# Substitutions in a minibinder directed at a DUF7352 domain-containing protein

The starting design was a 90-residue helical minibinder, modelled with its first three helices against a DUF7352 domain-containing protein, of which the sequence here may represent one domain. All structures and effects below were predicted by a structural model and, although likely, remain unverified by experiment.

Target sequence: MKVFKYPLEVRSNVLTVPFGAQILSVGQQNGQLCLWALVEPDARDVQIEITVVGTGWDIKGSLADFVDGFLGTVQVGAFVWHVFDTTMGAPHE

Starting design: MYSRKTKEKIAELAMSFKRRGKSRLFRILKNFLYAMRGGEPYVEDFFELMKREYSEEDAKKLVEEASKREELKEVAEFLKEVLERFEKDR

The predicted pose of the binder on its target:
């Protein structure tokens, strides 16, 4: 197994990760918001949804229902970002 | 193909395990939902995941829990196929 790094952008992200990925942490590296996961590189790829919002932003839909998907809060310069795994919390449509 | 109701019930069960401190079972169901996002899960993928990072006993526990819920009948059937894969691997 290995730790993979995934850059994140503000708002919605669809990441392709090896099946079985375990999200370890969120943070920043050189000003880039990132997600780190423990993965088996040879596993087949799946897609997950990660949502990034700033403090005080309006959150539409069921993001508030996904409190258990909360991964962390990251300061990047003057901005504070809140990161959620939104794959589980909303029914896929 | 799994229905929206089935996906919601998987998420409910996963959260129940998380709240009870059953972090292994929570993570397995989380990966089930990941696989369902863009398609459907494959028995071989779950067998390899369970063998590599979890256990046959974790799979047995999930079969028991899914079998208690009518909305998770298809999930229980899938997990029984994973258990059959463990039997063949012996």
């Amino acid at each position: 197994m290995k730790v993979f790094k995934y850059p994140l952008e503000v708002r919605s992200n669809v990441l392709t990760v090896p099946f079985g990925a375990q999200i370890l942490s969120v943070g920043q590296q050189n000003g880039q918001l990132c997600l780190w996961a423990l993965v088996e590189p040879d596993a087949r790829d799946v897609q997950i949804e990660i949502t990034v919002v700033g403090t005080g932003w309006d959150i539409k839909g069921s993001l508030a229902d996904f409190v258990d998907g909360f991964l962390g809060t990251v300061q990047v310069g003057a901005f504070v970002w809140h990161v959620f795994d939104t794959t589980m919390g909303a029914p896929h449509e | 193909m799994y229905s929206r109701k089935t996906k919601e019930k998987i998420a409910e069960l996963a959260m129940s395990f998380k709240r009870r401190g059953k972090s292994r079972l929570f993570r397995i169901l989380k990966n089930f939902l990941y696989a369902m996002r863009g398609g459907e899960p494959y028995v071989e993928d779950f067998f390899e995941l369970m063998k590599r990072e979890y256990s046959e006993e974790d799979a047995k526990k999930l079969v028991e829990e899914a079998s208690k819920r009518e909305e998770l009948k298809e999930v229980a059937e899938f997990l029984k196929e994973v258990l059959e894969r463990f039997e063949k691997d012996r």

Helix 2 of the binder occupied the middle of the interface, setting Tyr34 and Arg37 against the target's strand residues Ile48, Glu49 and Asp85 and the adjoining Thr87. Helices 2 and 3 together covered the target loop containing Phe19 and Gly20, while binder Asp45 formed a salt bridge with target Arg44. Helix 1 reached target Asp68 and Met88. All substitutions were in the binder, and each mutant was made from, and compared with, the best design so far.

1. F46L, in helix 3, left predicted binding about the same. Leucine rested against target Phe19 as the phenylalanine had, suggesting that an aliphatic side chain could also serve this hydrophobic contact. Elsewhere, among other shifts, binder Lys30 exchanged its salt bridge with target Asp85 for a hydrogen bond to target Gln22. The starting design was retained.

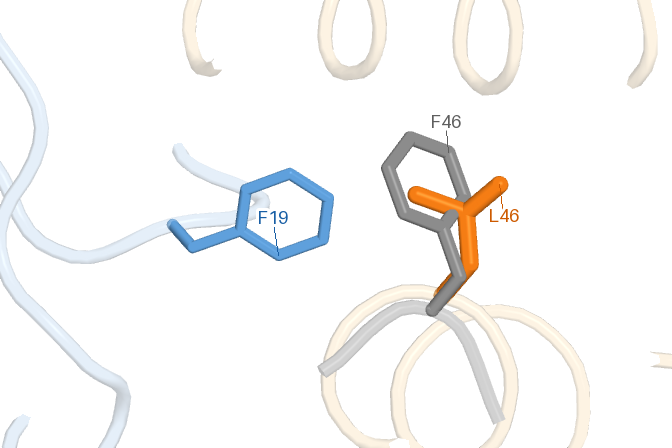
F46L beside target Phe19, with the old side chain in gray, the new one in orange and the target in blue. These views use one predicted model apiece and draw its polar contacts as dashes; the text counts only contacts that most of the models share.

2. The double mutant M15Y/R37L ranked worse and was set aside. Binder Met15 had lain against target Asp68 and Met88, while binder Arg37 had formed a hydrogen bond to target Gln47 and a salt bridge with target Glu49. Leucine can make neither polar interaction, but the mutant could not be placed reliably on the target, and the effects of the two substitutions were not separable.

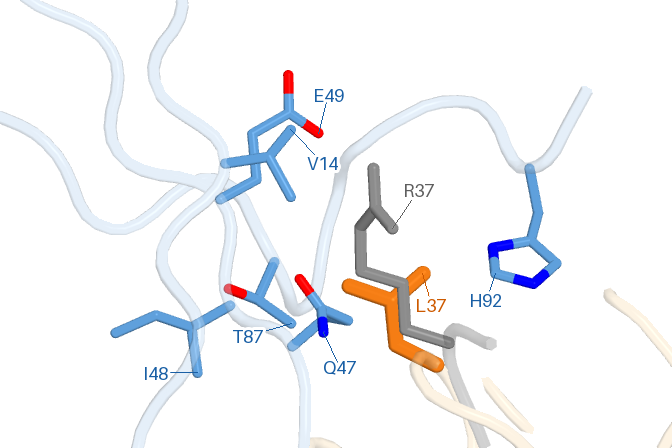
R37L with target Val14, Gln47, Ile48, Glu49 and Thr87.

3. With L33P, computed binding went down sharply. Binder Leu33 had made a hydrophobic contact with target Met88, and no dependable bound arrangement emerged for the mutant. Proline lacks the backbone amide hydrogen that a helix needs, so it probably distorted helix 2 immediately beside binder Tyr34. Leucine was kept.

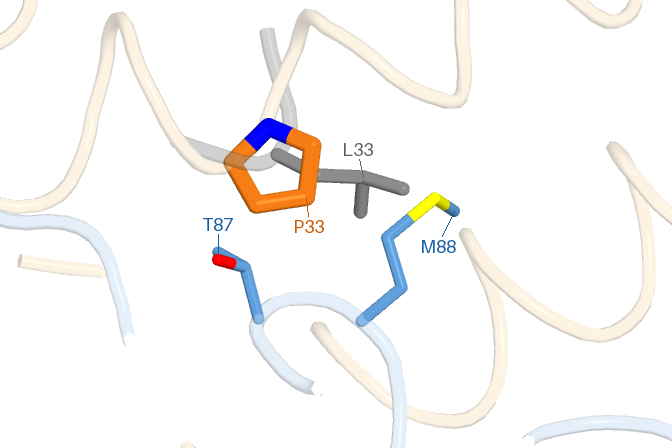
L33P near target Thr87 and Met88.

4. The predicted effect of A11G, in helix 1, was neutral. Binder Ala11 had only grazed target Met88, and glycine made no persistent contact. The salt bridge between binder Lys30 and target Asp85 again disappeared without evident cost, which suggested that it contributed little. The substitution was not carried forward.

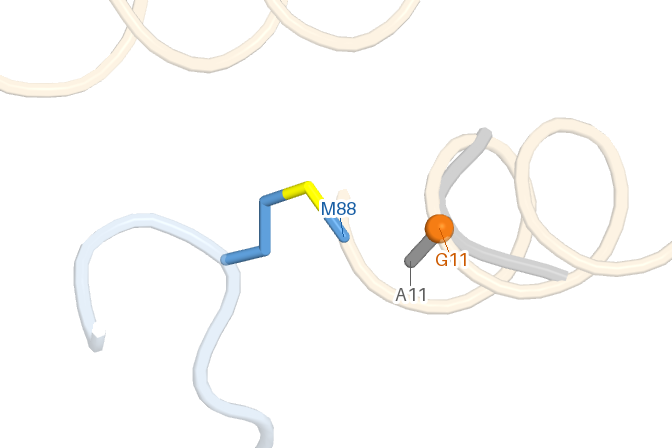
A11G shown with target Met88.

5. E8R/Y42F was predicted to bind more tightly and became the best design so far. In helix 1, binder Glu8 had made no lasting contact, whereas arginine formed a salt bridge with target Asp65. In the binder loop before helix 3, Phe42 lay against target Arg44 as tyrosine had. Binder Asn31 also gained a hydrogen bond to the backbone of target Ala21. Reversing a charge near the acidic target helix was a plausible source of the gain, although neither substitution was tested alone.

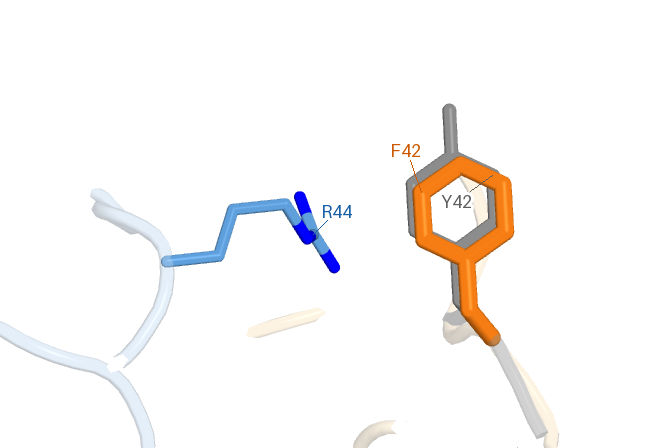
Y42F alongside target Arg44.

6. L49R made predicted binding much weaker and was discarded. Like the leucine, the arginine in helix 3 lay against target Phe19 and Gly20, but it found no partner for its charge. The likely penalty was the removal of a charged group from water onto a nonpolar surface. The hydrogen bond from binder Arg37 to target Gln47 was also lost.

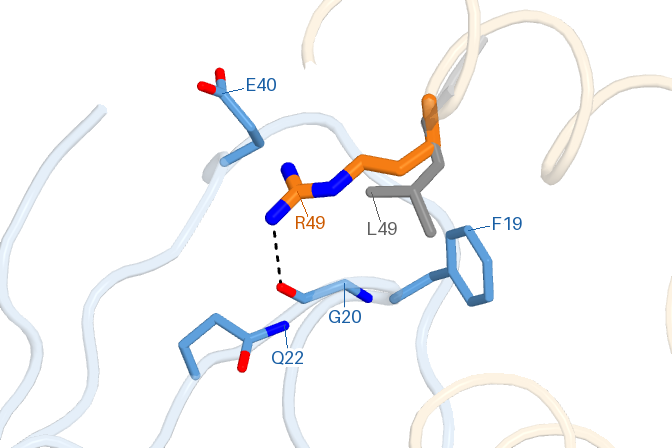
L49R with target Phe19, Gly20, Gln22 and Glu40.

7. F46Q/R52A, both in helix 3, ranked far worse and was not kept. Binder Phe46 had contacted target Phe19, and binder Arg52 had leaned on target Glu40; the mutant's placement was uncertain. Since leucine had been tolerated at position 46, polar glutamine may have failed to supply the hydrophobic surface needed there, though shortening residue 52 could also have contributed.

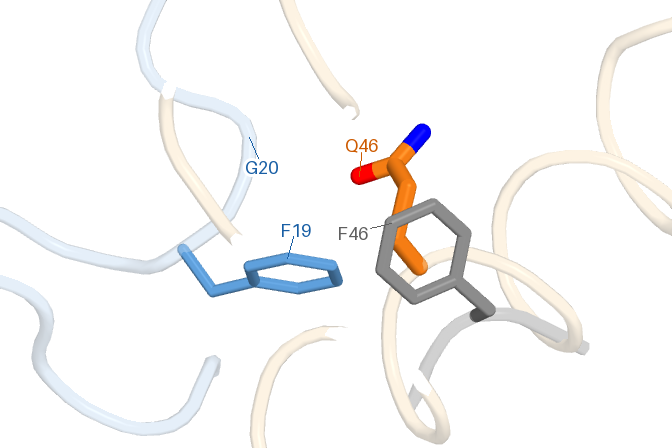
F46Q near target Phe19 and Gly20.

8. Computed binding was essentially unchanged by K30Y/Y54Q. Binder Tyr30 preserved the lysine's contact with target Met88 and added a hydrogen bond to target Asp85, while binder loop residue 54 lost a marginal contact with target Gln22. Gains elsewhere, including a salt bridge from binder Arg19 to target Asp68, may have been offset by the looser hold of binder Asn31 and Ala35 on the target's Phe19 loop. Neither substitution was adopted.

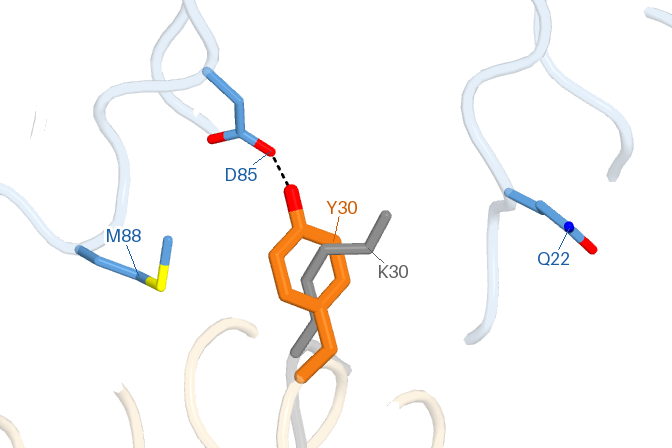
K30Y with target Gln22, Asp85 and Met88.

9. K30R/E40R had a negative predicted effect, and the pair was dropped. Binder Arg30 gave up the lysine's contact with target Met88 and hydrogen-bonded to target Gln22 instead. Binder residue 40, in a loop, made no stable target contact as either glutamate or arginine. The contacts did not clearly explain the decline.

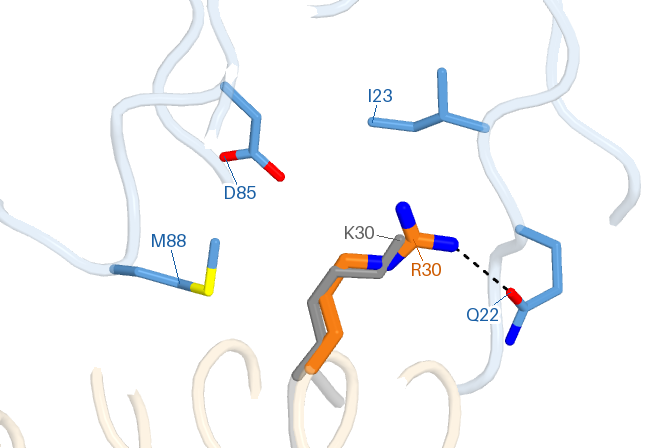
K30R with target Gln22, Ile23, Asp85 and Met88.

10. The Y34R mutant was predicted to bind more weakly. Binder Tyr34 had fitted against target Ile48, Asp85 and Thr87, with a hydrogen bond to the aspartate. Arginine still touched target Ile48, formed a salt bridge with target Asp85 and bonded to the backbone of target Ala21, but it lost target Thr87, and neighbouring binder residues also lost contacts. The new polar interactions apparently could not replace the fit of the ring, and tyrosine stayed.

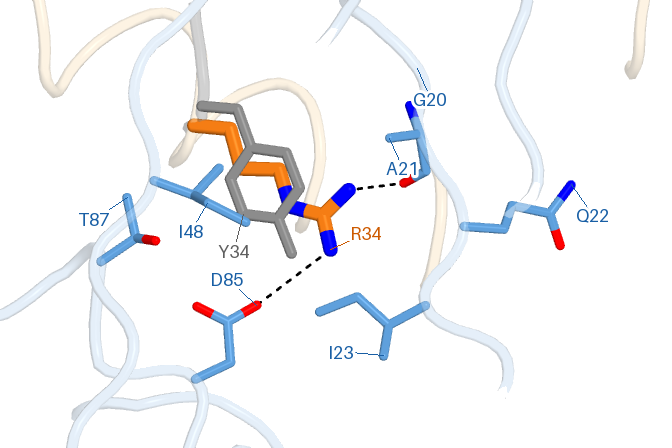
Y34R among target Ala21, Ile48, Asp85 and Thr87.

11. K30R/N31S/F42I ranked better, and all three substitutions were carried forward. Binder Arg30 again traded target Met88 for a hydrogen bond to target Gln22. The smaller Ser31 of the binder stayed against target Phe19 but lacked the asparagine's hydrogen bonds to the backbone of target Gly20 and Ala21, while binder Ile42 maintained the contact with target Arg44. A small residue at position 31 may have let helix 2 settle more comfortably, but no substitution was isolated, and K30R had also appeared in a mutant that ranked worse.

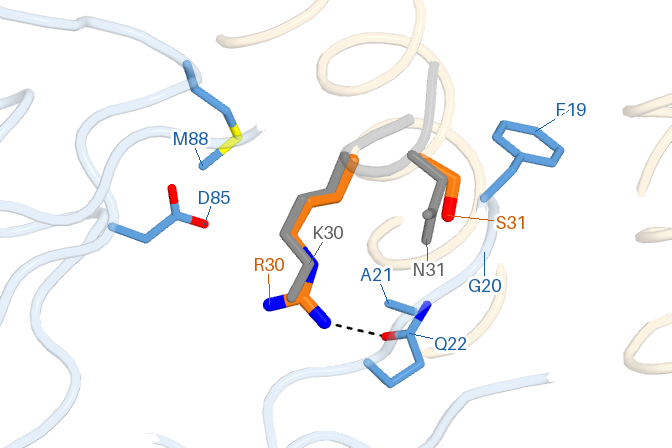
N31S and K30R with target Phe19, Gly20, Ala21, Gln22, Asp85 and Met88.

12. Predicted binding was weaker for M15I/D45E, which was not retained. Both positions kept their partners: binder Ile15 touched target Asp68, and binder Glu45 lay against target Phe19 and paired with target Arg44. Helix 1 gained polar contacts with target Asp68, but binder Ser31 lost target Phe19, and binder Arg37 lost target Val14 and Ile48. The longer acid or the branched isoleucine may have shifted the binder at the expense of its central packing.

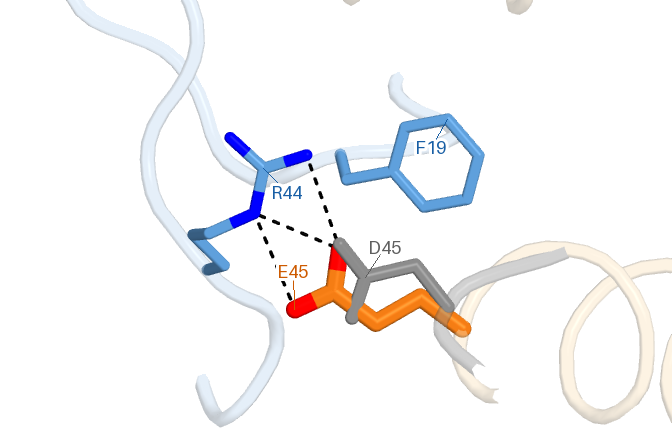
D45E beside target Phe19 and Arg44.

13. R27Y/R30D/R37N had a strongly negative predicted effect and was rejected. Binder Arg27 and Arg30 had both engaged target Gln22, and binder Arg37 had stretched across the target strands to pair with Glu49. No trustworthy complex was obtained for the mutant. Removing three positive charges from helix 2 and adding a negative one probably suited the surface around target Glu49 and Asp85 poorly, and asparagine offered less surface for packing.

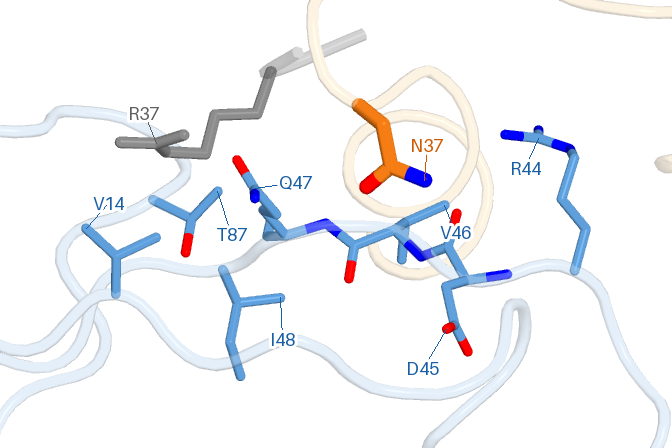
R37N, laid onto the earlier design's pose, with target Val14, Gln47, Ile48 and Thr87.

14. Computed binding went down with S31Y. The tyrosine touched target Gly20 as well as Phe19, but binder Arg30 lost its hydrogen bond to target Gln22, and binder Ala35 parted from target Phe19. The bulky ring seemed to hold this part of helix 2 away from the target loop. Serine remained in place.

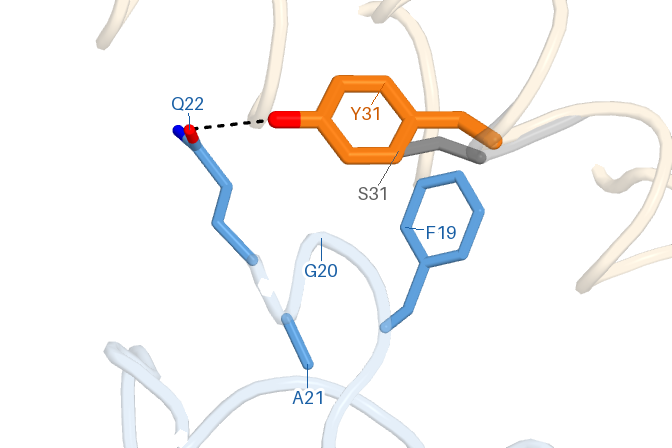
S31Y with target Phe19, Gly20, Ala21 and Gln22.

15. R37F gave stronger predicted binding and became the best design so far. Binder Arg37 had contacted target Val14, Gln47, Ile48 and Thr87 and formed a salt bridge with target Glu49. Phenylalanine gave up the bridge and target Val14, lying instead against target Gln47, Ile48, Glu49 and Thr87. This single substitution showed that the charge was dispensable in the model. A rigid, flat ring probably covered the strand surface at a lower cost in desolvation and lost flexibility.

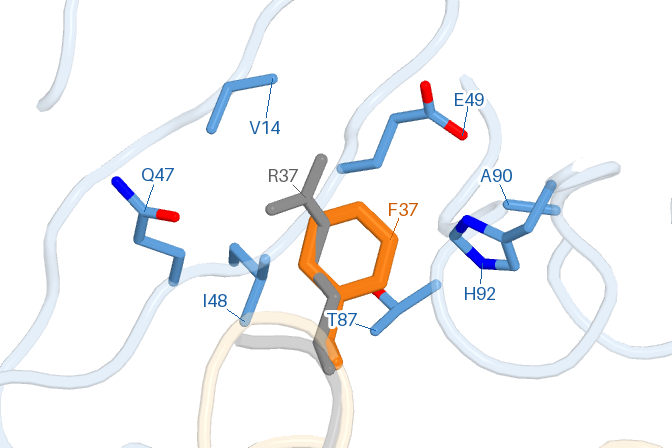
R37F with target Val14, Gln47, Ile48, Glu49 and Thr87.

16. K7R, in helix 1, ranked about the same and was not adopted. Binder Lys7 had lacked a consistent partner, whereas arginine reached target His92. That residue lies in a loop near the end of the target chain, where mobility may have limited the value of an added contact.

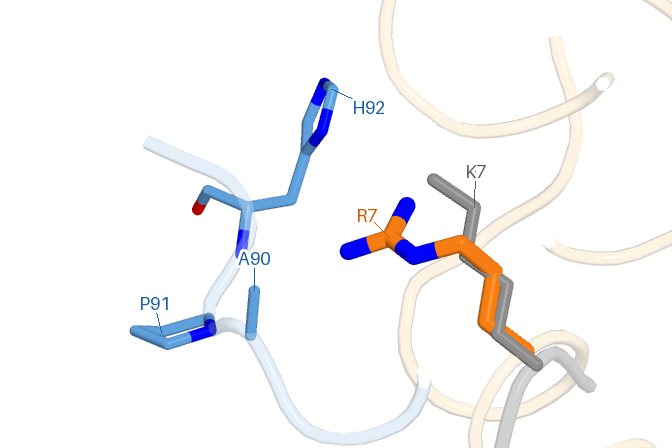
K7R near target Ala90, Pro91 and His92.

17. M15N/F32L had no appreciable predicted effect. Binder Asn15 stayed against target Asp68 and added a hydrogen bond to it, while binder residue 32 had no regular target contact before or after. Binder Ala11 also met target Met88, and binder Arg19 paired with target Asp68. The added polar interactions may have done little more than replace bonds to water. The best design so far was unchanged.

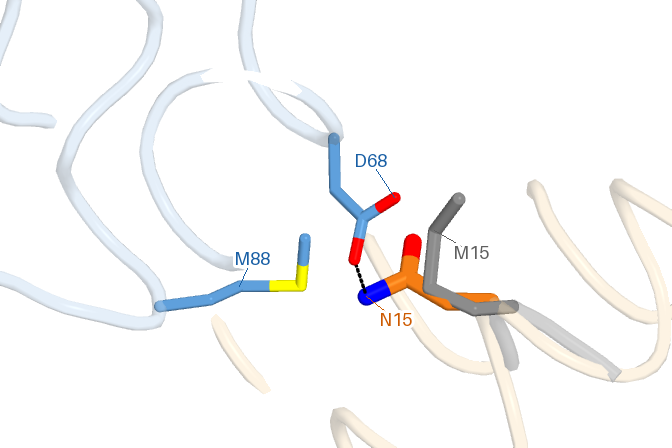
M15N with target Asp68 and Met88.

18. The combination K7R/M15N/F46L was predicted to bind more weakly and was not kept. Binder Asn15 again hydrogen-bonded to target Asp68, but binder Arg7 only brushed target His92, and binder Leu46 scarcely reached target Phe19. Each substitution had previously appeared in a neutral mutant, although F46L had been tested in the starting design. Reduced cover of target Phe19 was a plausible cause, suggesting that tolerance of leucine depended on the surrounding sequence.

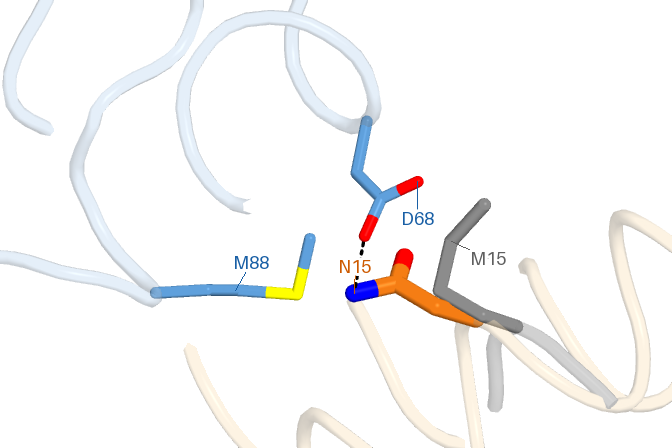
M15N in the triple mutant, with target Asp68 and Met88.

The best design overall was mutant 15, which differed from the start by E8R/K30R/N31S/R37F/Y42I. It ranked far better than the starting design, and its interface was predicted with confidence.

Final design: MYSRKTKRKIAELAMSFKRRGKSRLFRILRSFLYAMFGGEPIVEDFFELMKREYSEEDAKKLVEEASKREELKEVAEFLKEVLERFEKDR

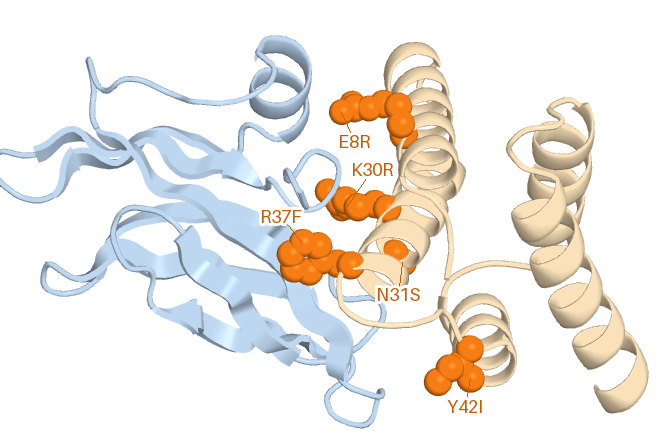
The whole final complex, with the target in pale blue, the binder in pale orange and side chains that differ from the start as orange spheres.

Taken together, the predictions favored a binder that covered two target surfaces with closely fitting, largely nonpolar side chains. On the surface formed by target Gln47, Ile48, Glu49, Asp85 and Thr87, they favored aromatic residues: tyrosine at binder position 34, hydrogen-bonded to the aspartate, and phenylalanine at 37. Around target Phe19 and Gly20, they favored hydrophobic binder residues, Phe46 and Leu49, with a small side chain at 31 and Ala35 close by.

Further contacts surrounded this core, with binder Arg8 meeting target Asp65, binder Arg30 meeting target Gln22, and binder Ile42 and Asp45 meeting target Arg44, although these positions were only ever changed in combination. Binder Leu33 lay against target Met88. The predictions disfavored proline within helix 2, arginine at 34 or 49 and a bulky ring at 31. Less certainly, they also disfavored a polar residue at 46 and a broad loss of positive charge from helix 2. Extra contacts with target Asp68 or His92 brought no computed benefit in the mutants that made them.